Substitutions in a minibinder against RecX

The target is the regulatory protein RecX from a Saprospiraceae bacterium.

Target sequence: MYSTKDKVLKQLQHYCAYQDRSQMEVEQKLKQLRVDPEYTDEIFLELLKDGFINEERFAKSYARGKFRIHHWGKIKIRTYLKAKRIGEPLLSIALNEIDPDEYYEQLKIQLQKIYSTYKNKAKAINNLISKGYELDLIYQAADELKLKEL

Starting binder: SPRTRAYLRRLAVFEARIELHRLKRAGRVPDAAAGLLRKLSSFQRRVAPDGVDDATNAEFRALMRELERIKRQ

Folding the sequences together gives this model.
Amino acid sequence: MYSTKDKVLKQLQHYCAYQDRSQMEVEQKLKQLRVDPEYTDEIFLELLKDGFINEERFAKSYARGKFRIHHWGKIKIRTYLKAKRIGEPLLSIALNEIDPDEYYEQLKIQLQKIYSTYKNKAKAINNLISKGYELDLIYQAADELKLKEL
Amino acid sequence: SPRTRAYLRRLAVFEARIELHRLKRAGRVPDAAAGLLRKLSSFQRRVAPDGVDDATNAEFRALMRELERIKRQ
Repeated sequence: MYSTKDKVLKQLQHYCAYQDRSQMEVEQKLKQLRVDPEYTDEIFLELLKDGFINEERFAKSYARGKFRIHHWGKIKIRTYLKAKRIGEPLLSIALNEIDPDEYYEQLKIQLQKIYSTYKNKAKAINNLISKGYELDLIYQAADELKLKEL
Repeated sequence: SPRTRAYLRRLAVFEARIELHRLKRAGRVPDAAAGLLRKLSSFQRRVAPDGVDDATNAEFRALMRELERIKRQ
């Protein structure tokens, strides 16, 4: 049994207002709600016209959240944003929301944390590569922290 | 601006989809309407919403010309 268009629109407006959403996330939510395909395009049109979906706002929020909460590096953030159909120039705009000094400081915090846990420079470097941090910045931080080969 | 054109294209694609669903329900050119709907869906999956390259714009224009042909039938 399908929900009415107005009920679904209200649900999607709330979904988008709670957190910035990509078009892909809204598409997936509509599929999850089993929305009558007849209404899907009308709902998207209304959400888009009223500013509930905004890819620039989404990309900025995504990059900020992944960096601040999950401690991802920019390489990984860029890869996942591309997978959500975010392209240039929005990719660069979103990543530039991350303050460079704050970014490098978090990189150093994460590198030191992993090094202290495993007492292994190579493991710490590889861990930060997997988090999406740039290799040149990782080596710079390792030198500044005087991490030792064992 | 290129971003304004991309936004307007995005709106136009959803408007085209809505019109094609109406044509399909009315029984007017239902196979052609279904075919163009599939092309529009493929276009939306492949193209970044803010894409501004010449190939994207050319494909969009071709899809809109096909829509106009269908509407005249």

All structures and binding outcomes here are computed predictions, and none has been measured.

1. The first step makes L8E in the binder's first helix and Q44I in its second. Neither original residue keeps hold of the target. Does the pair help or hurt predicted binding? It hurts. The variant cannot be placed reliably, and no direct contact explains why. The starting design remains the parent, the best so far, on which each step builds.

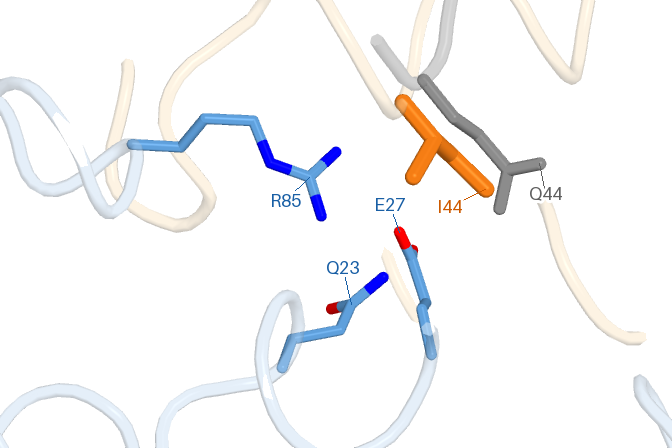
Q44I near target Q23, E27 and R85, with the old side chain gray, the new one orange and target residues blue. Throughout, dashed lines are the polar contacts of just the one model drawn; the discussion ignores those that don't recur across predictions.

2. Binder R25, in the first helix, rests against target E38 and forms a salt bridge with it. After R25M, does predicted binding go down? Yes, sharply, and the pose becomes uncertain. Methionine is long but neutral, so losing the charge pairing is a likely cause.

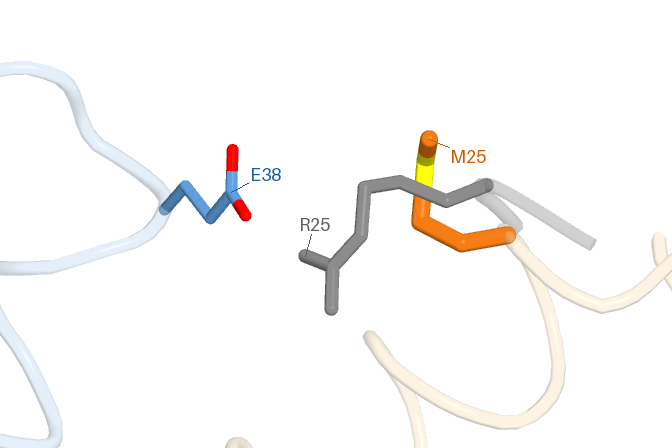
R25M beside target E38.

3. Binder Y7, also in the first helix, grazes target L48 and K49, while R25 pairs with target E38. True or false: with Y7M and R25N, predicted binding falls below the parent's? True, far below, with no dependable pose. Asparagine probably lacks the reach and charge that E38 favors, though Y7M may contribute.

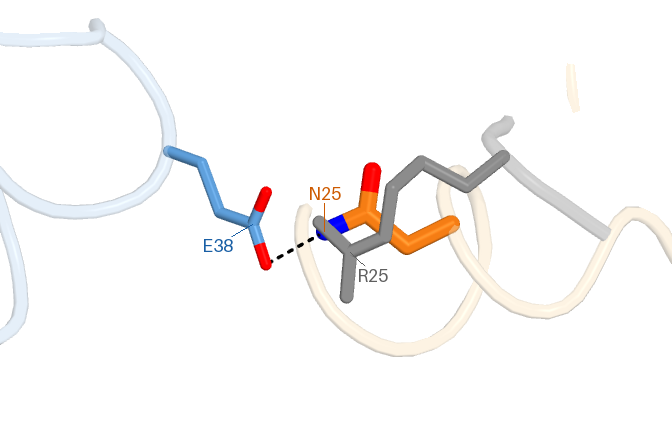
R25N beside target E38.

4. Binder Q44 and T56, in the second and third helices, have no lasting target contacts. Would Q44E with T56D make predicted binding worse or better? Worse, and the placement is unclear. Added negative charge may suit this acidic target surface poorly, but the contacts offer no explanation.

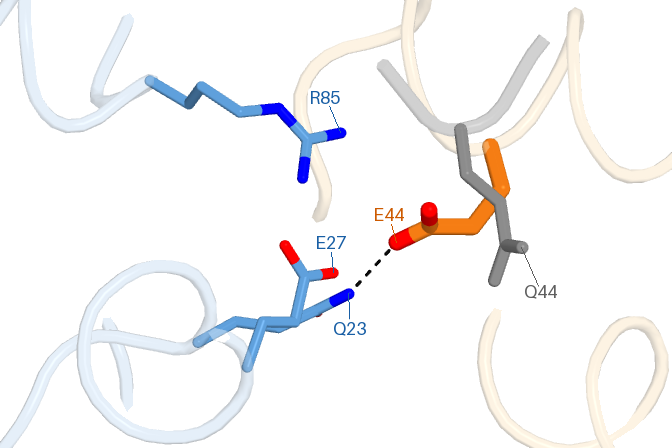
Q44E near target Q23, E27 and R85.

5. Binder F14 lies in the first helix against target D41, F44, L45 and L48, while loop residue V52 makes no regular contact. What happens to predicted binding with F14R and V52D? It improves, and this becomes the parent. R14 forms salt bridges with target E27 and D41 and still lies along F44 and L45; D52 stays unengaged. Arginine plausibly suits a greasy patch edged with acids, although the pair is tested together. The pose also shifts. Binder P2 meets target P89 and L90, and binder V47 gains a backbone hydrogen bond to target R85. Binder R3 lets go of target E56, and binder R10 of target Q23 and L48.

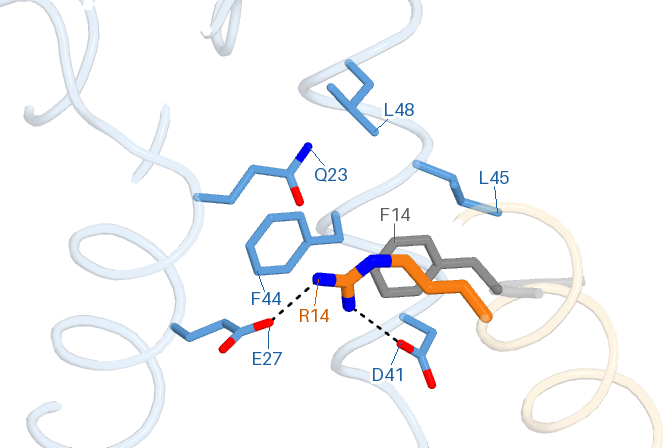
F14R among target Q23, E27, D41, F44, L45 and L48.

6. Binder R14 now bridges target E27 and D41, and I18, one turn along, touches target D41, E42 and L45. Do R14E and I18D hurt or help predicted binding? They hurt badly, leaving no trustworthy pose. Both put acids against target acids, so repulsion is the likely reason.

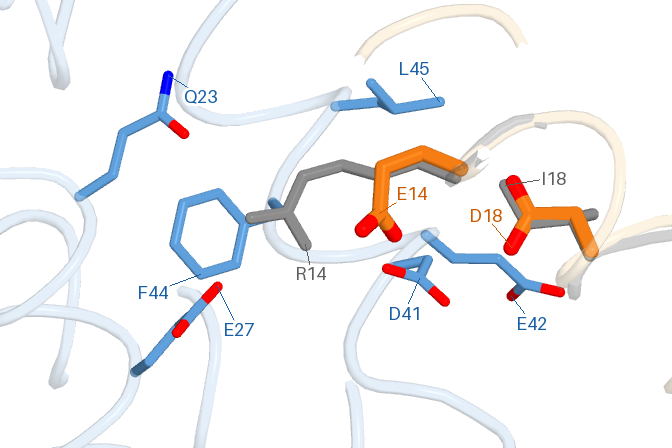
R14E and I18D, overlaid on the parent's pose, near target E27, D41, E42 and L45.

7. Binder R17, in the first helix, forms a salt bridge with target D41. Binder loop residue D50 nestles against target G87 and E88, hydrogen bonding to the E88 backbone. Does predicted binding drop after R17K and D50I? Yes, steeply, and the complex is poorly defined. Isoleucine's side chain cannot hydrogen bond, and lysine may replace arginine imperfectly; either could be responsible.

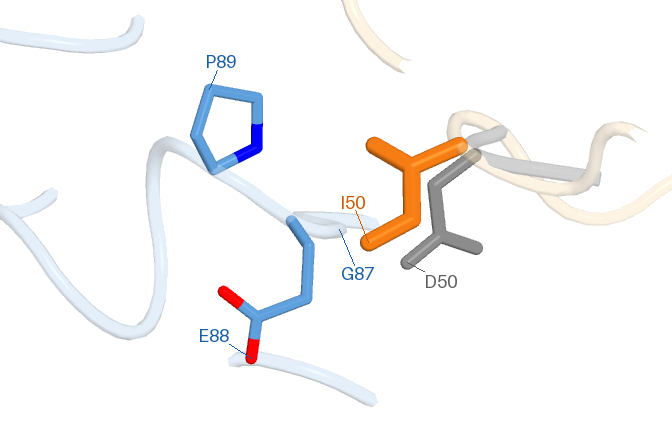
D50I, overlaid on the parent's pose, beside target G87, E88 and P89.

8. Binder R25 pairs with target E38, and binder loop residue A48 brushes target R85. True or false: R25K with A48D weakens predicted binding? True, greatly, and no firm pose emerges. Lysine keeps the charge, so arginine's longer reach and broader tip may matter, unless A48D does the damage.

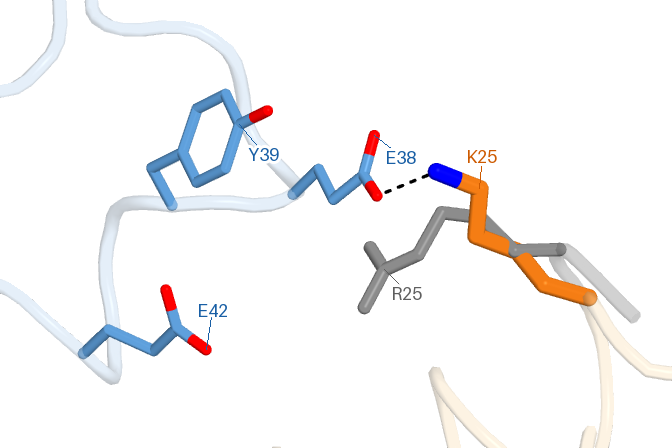
R25K near target E38, Y39 and E42.

9. Binder E15, in the first helix, just reaches target L45, and V47 makes its backbone hydrogen bond to target R85. Would E15I and V47E be better or worse for predicted binding? Much worse. I15 still only skims L45, and E47 loses the bond to R85. Binder P49 gains target I86, but binder P2 leaves target L90 and D50 loses its hydrogen bond. The binder's loop seems to sit differently, with no benefit from offering R85 an acid.

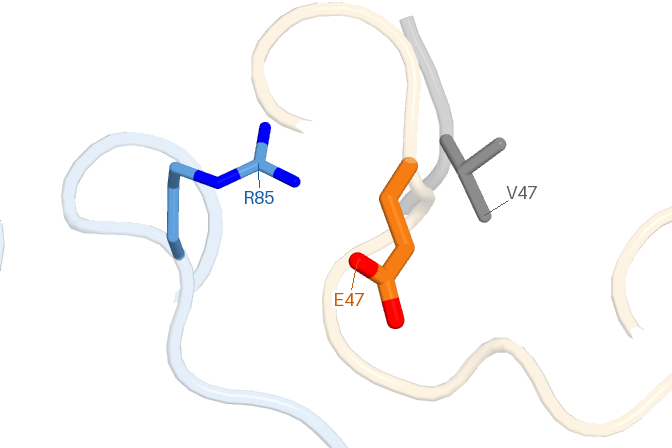
V47E beside target R85.

10. Binder S42 and F60, in the second and third helices, have no persistent contact with the target. What do S42A and F60H do to predicted binding? It improves, and both are carried forward. Neither new residue engages the target, so contacts do not explain the gain. An effect on the binder's own fold is possible.

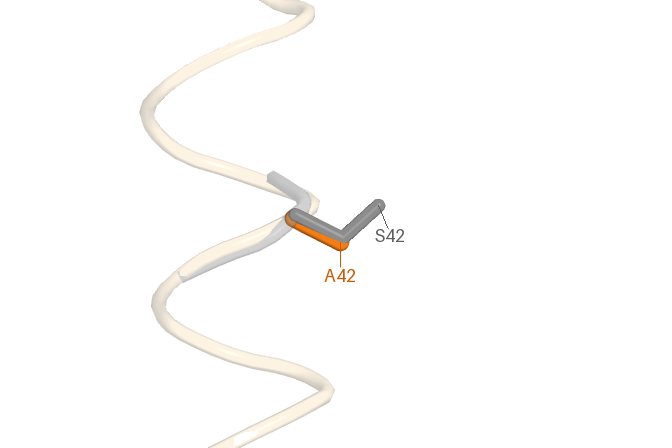
S42A, with no target residue close enough to draw.

11. Binder R10, in the first helix, lightly touches target E55, while D50 holds the target's G87–E88 loop. Do R10F and D50E help or hurt predicted binding? They hurt considerably. F10 finds no partner, and binder P2 loses target P89. E50 still touches the loop but lacks the hydrogen bond, suggesting that glutamate is too long for that geometry.

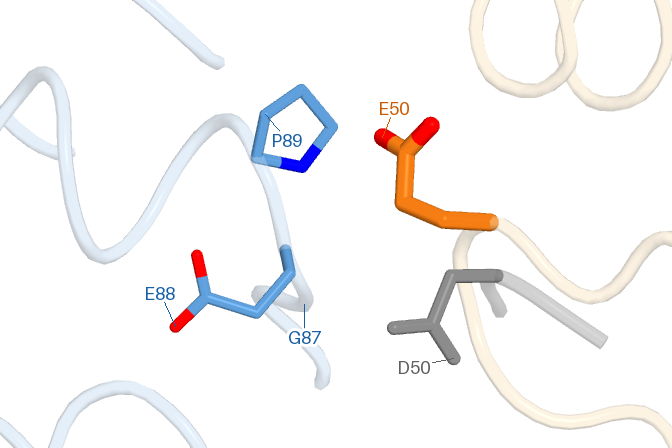
D50E beside target G87, E88 and P89.

12. Binder E15 skims target L45, and D50 hydrogen bonds to the backbone of target E88. With E15N and D50S, does predicted binding decline? Yes, by a wide margin. N15 remains marginal, S50 moves to target L90, and binder P2 loses target P89. Binder R3, R10 and L11 regain their starting contacts with target E56, Q23 and L45. Serine may be too short to anchor the loop, letting the binder slip back.

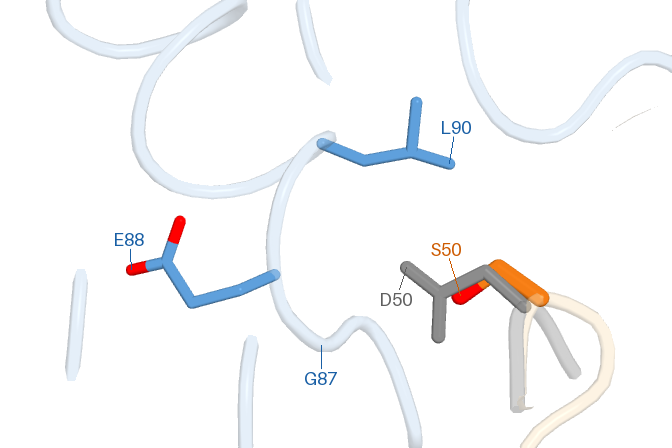
D50S near target G87, E88 and L90, with the parent overlaid on the new pose.

13. Binder I18 sits against target D41, E42 and L45. True or false: I18V leaves predicted binding weaker than the parent's? False; it is stronger, and this is the new parent. V18 keeps D41 and E42 but gives up L45. A smaller, still uncharged side chain may let the helix settle more comfortably.

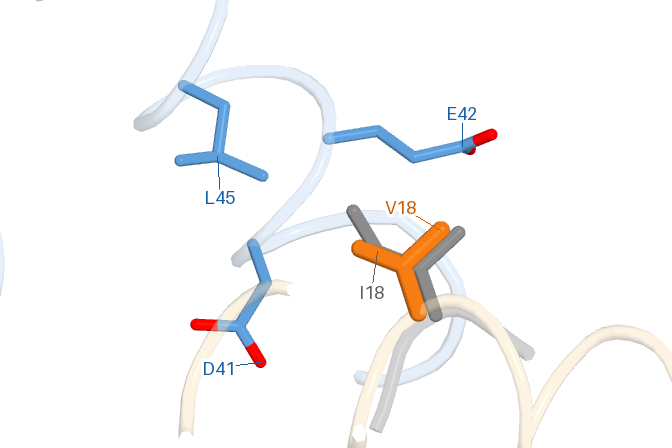
I18V beside target D41, E42 and L45.

14. Binder loop residue P49 leans on target R85. Would P49R make predicted binding worse or better? Far worse. R49 finds no stable partner, and binder T4, V47 and D50 lose target P89, R85 and G87, respectively. New contacts from binder E15 to target L45 and binder R25 to target E42 do not compensate. Proline probably shapes the loop, and arginine may also repel R85.

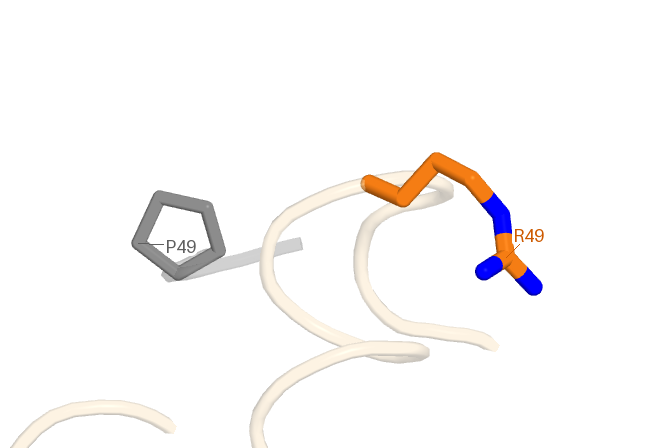
P49R, with the parent overlaid on the new pose and no target residue close enough to draw.

15. Binder R14 bridges target E27 and D41, and the V47 backbone bonds to target R85. What becomes of predicted binding with R14V and V47A? It weakens greatly, and the pose is unresolved. Valine cannot form either salt bridge, a likely cost, though V47A may share the blame.

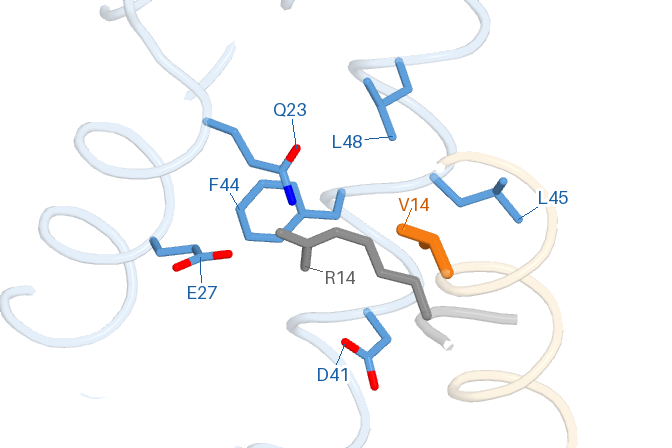
R14V among target Q23, E27, D41, F44, L45 and L48.

16. In the present parent, binder R25 rests on target E38 without a steady salt bridge. Does R25F hurt or help predicted binding? It hurts severely, and the binder has no clear placement. As with methionine, a nonpolar side chain seems a poor match for this acidic spot.

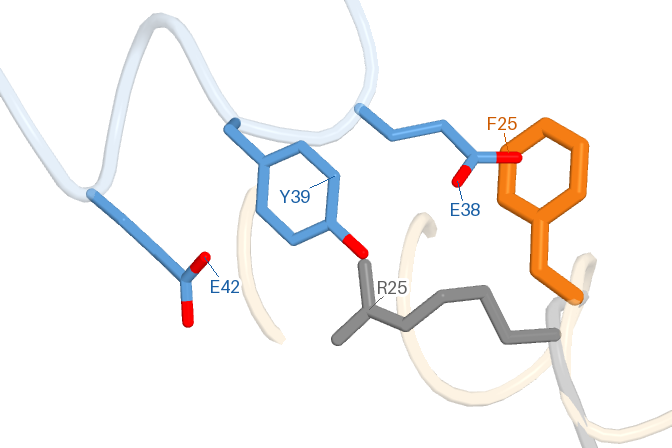
R25F, overlaid on the parent's pose, near target E38, Y39 and E42.

17. Binder R14 touches target F44 and L45 while bridging E27 and D41; binder R61, in the third helix, has no regular partner. Does predicted binding fall with R14Y and R61A? Yes, a long way. Y14 keeps the packing and hydrogen bonds to target Q23, but forms no salt bridges, and A61 stays unengaged. The pose shifts: binder R3, R10 and E15 pick up target E56, L48 and L45, while binder P2 and T4 leave the target's P89–L90 patch. Packing apparently cannot replace the charge at position 14, though R61A is not tested alone.

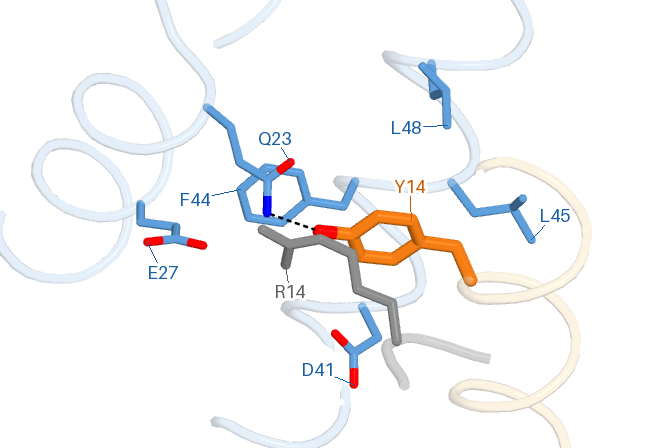
R14Y among target Q23, E27, D41, F44, L45 and L48.

18. Binder T4, near the N-terminus, touches target P89, and R17 pairs with target D41. True or false: T4V with R17K lowers predicted binding? True, markedly, and no convincing pose is found. R17K features in two large losses, hinting that D41 prefers arginine, but it has a companion substitution both times.

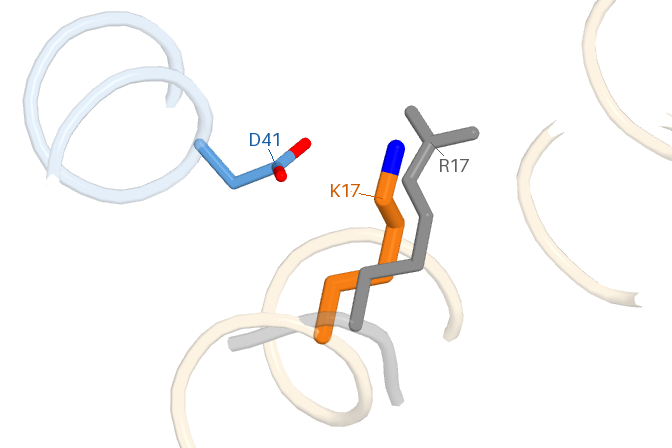
R17K beside target D41.

The best design overall comes from step 13 and carries F14R, I18V, S42A, V52D and F60H. It is predicted to bind far better than the start, with a confidently modelled interface.

Final binder: SPRTRAYLRRLAVREARVELHRLKRAGRVPDAAAGLLRKLSAFQRRVAPDGDDDATNAEHRALMRELERIKRQ

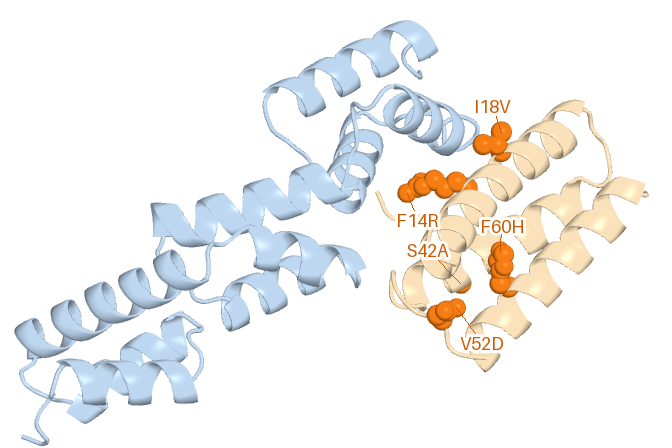
The final complex, with the target pale blue, the binder pale orange and side chains that differ from the start as orange spheres.

The predictions favor a first helix that presents arginines to the target's acids. Binder R14 reaches target E27 and D41 while lying along F44 and L45, binder R17 pairs with D41, and binder R25 joins H21 against target E38. At binder position 18, beside target D41 and E42, small nonpolar valine is preferred to isoleucine.

They also favor a precise fit along the target's R85–I93 stretch. Binder Q44 and V47 make backbone hydrogen bonds to R85, and binder P49 rests against it. Binder D50 appears to have the length and polarity for the target's E88 backbone. Binder P2 covers target P89, L90 and I93, with T4 also on P89.

The changes to avoid, by these predictions, are nonpolar residues at binder position 25 and arginine in place of P49. On the weaker evidence of paired substitutions, they also include acids at 14 and 18, any loss of charge at 14, lysine at 17 or 25, and replacing V47 or D50.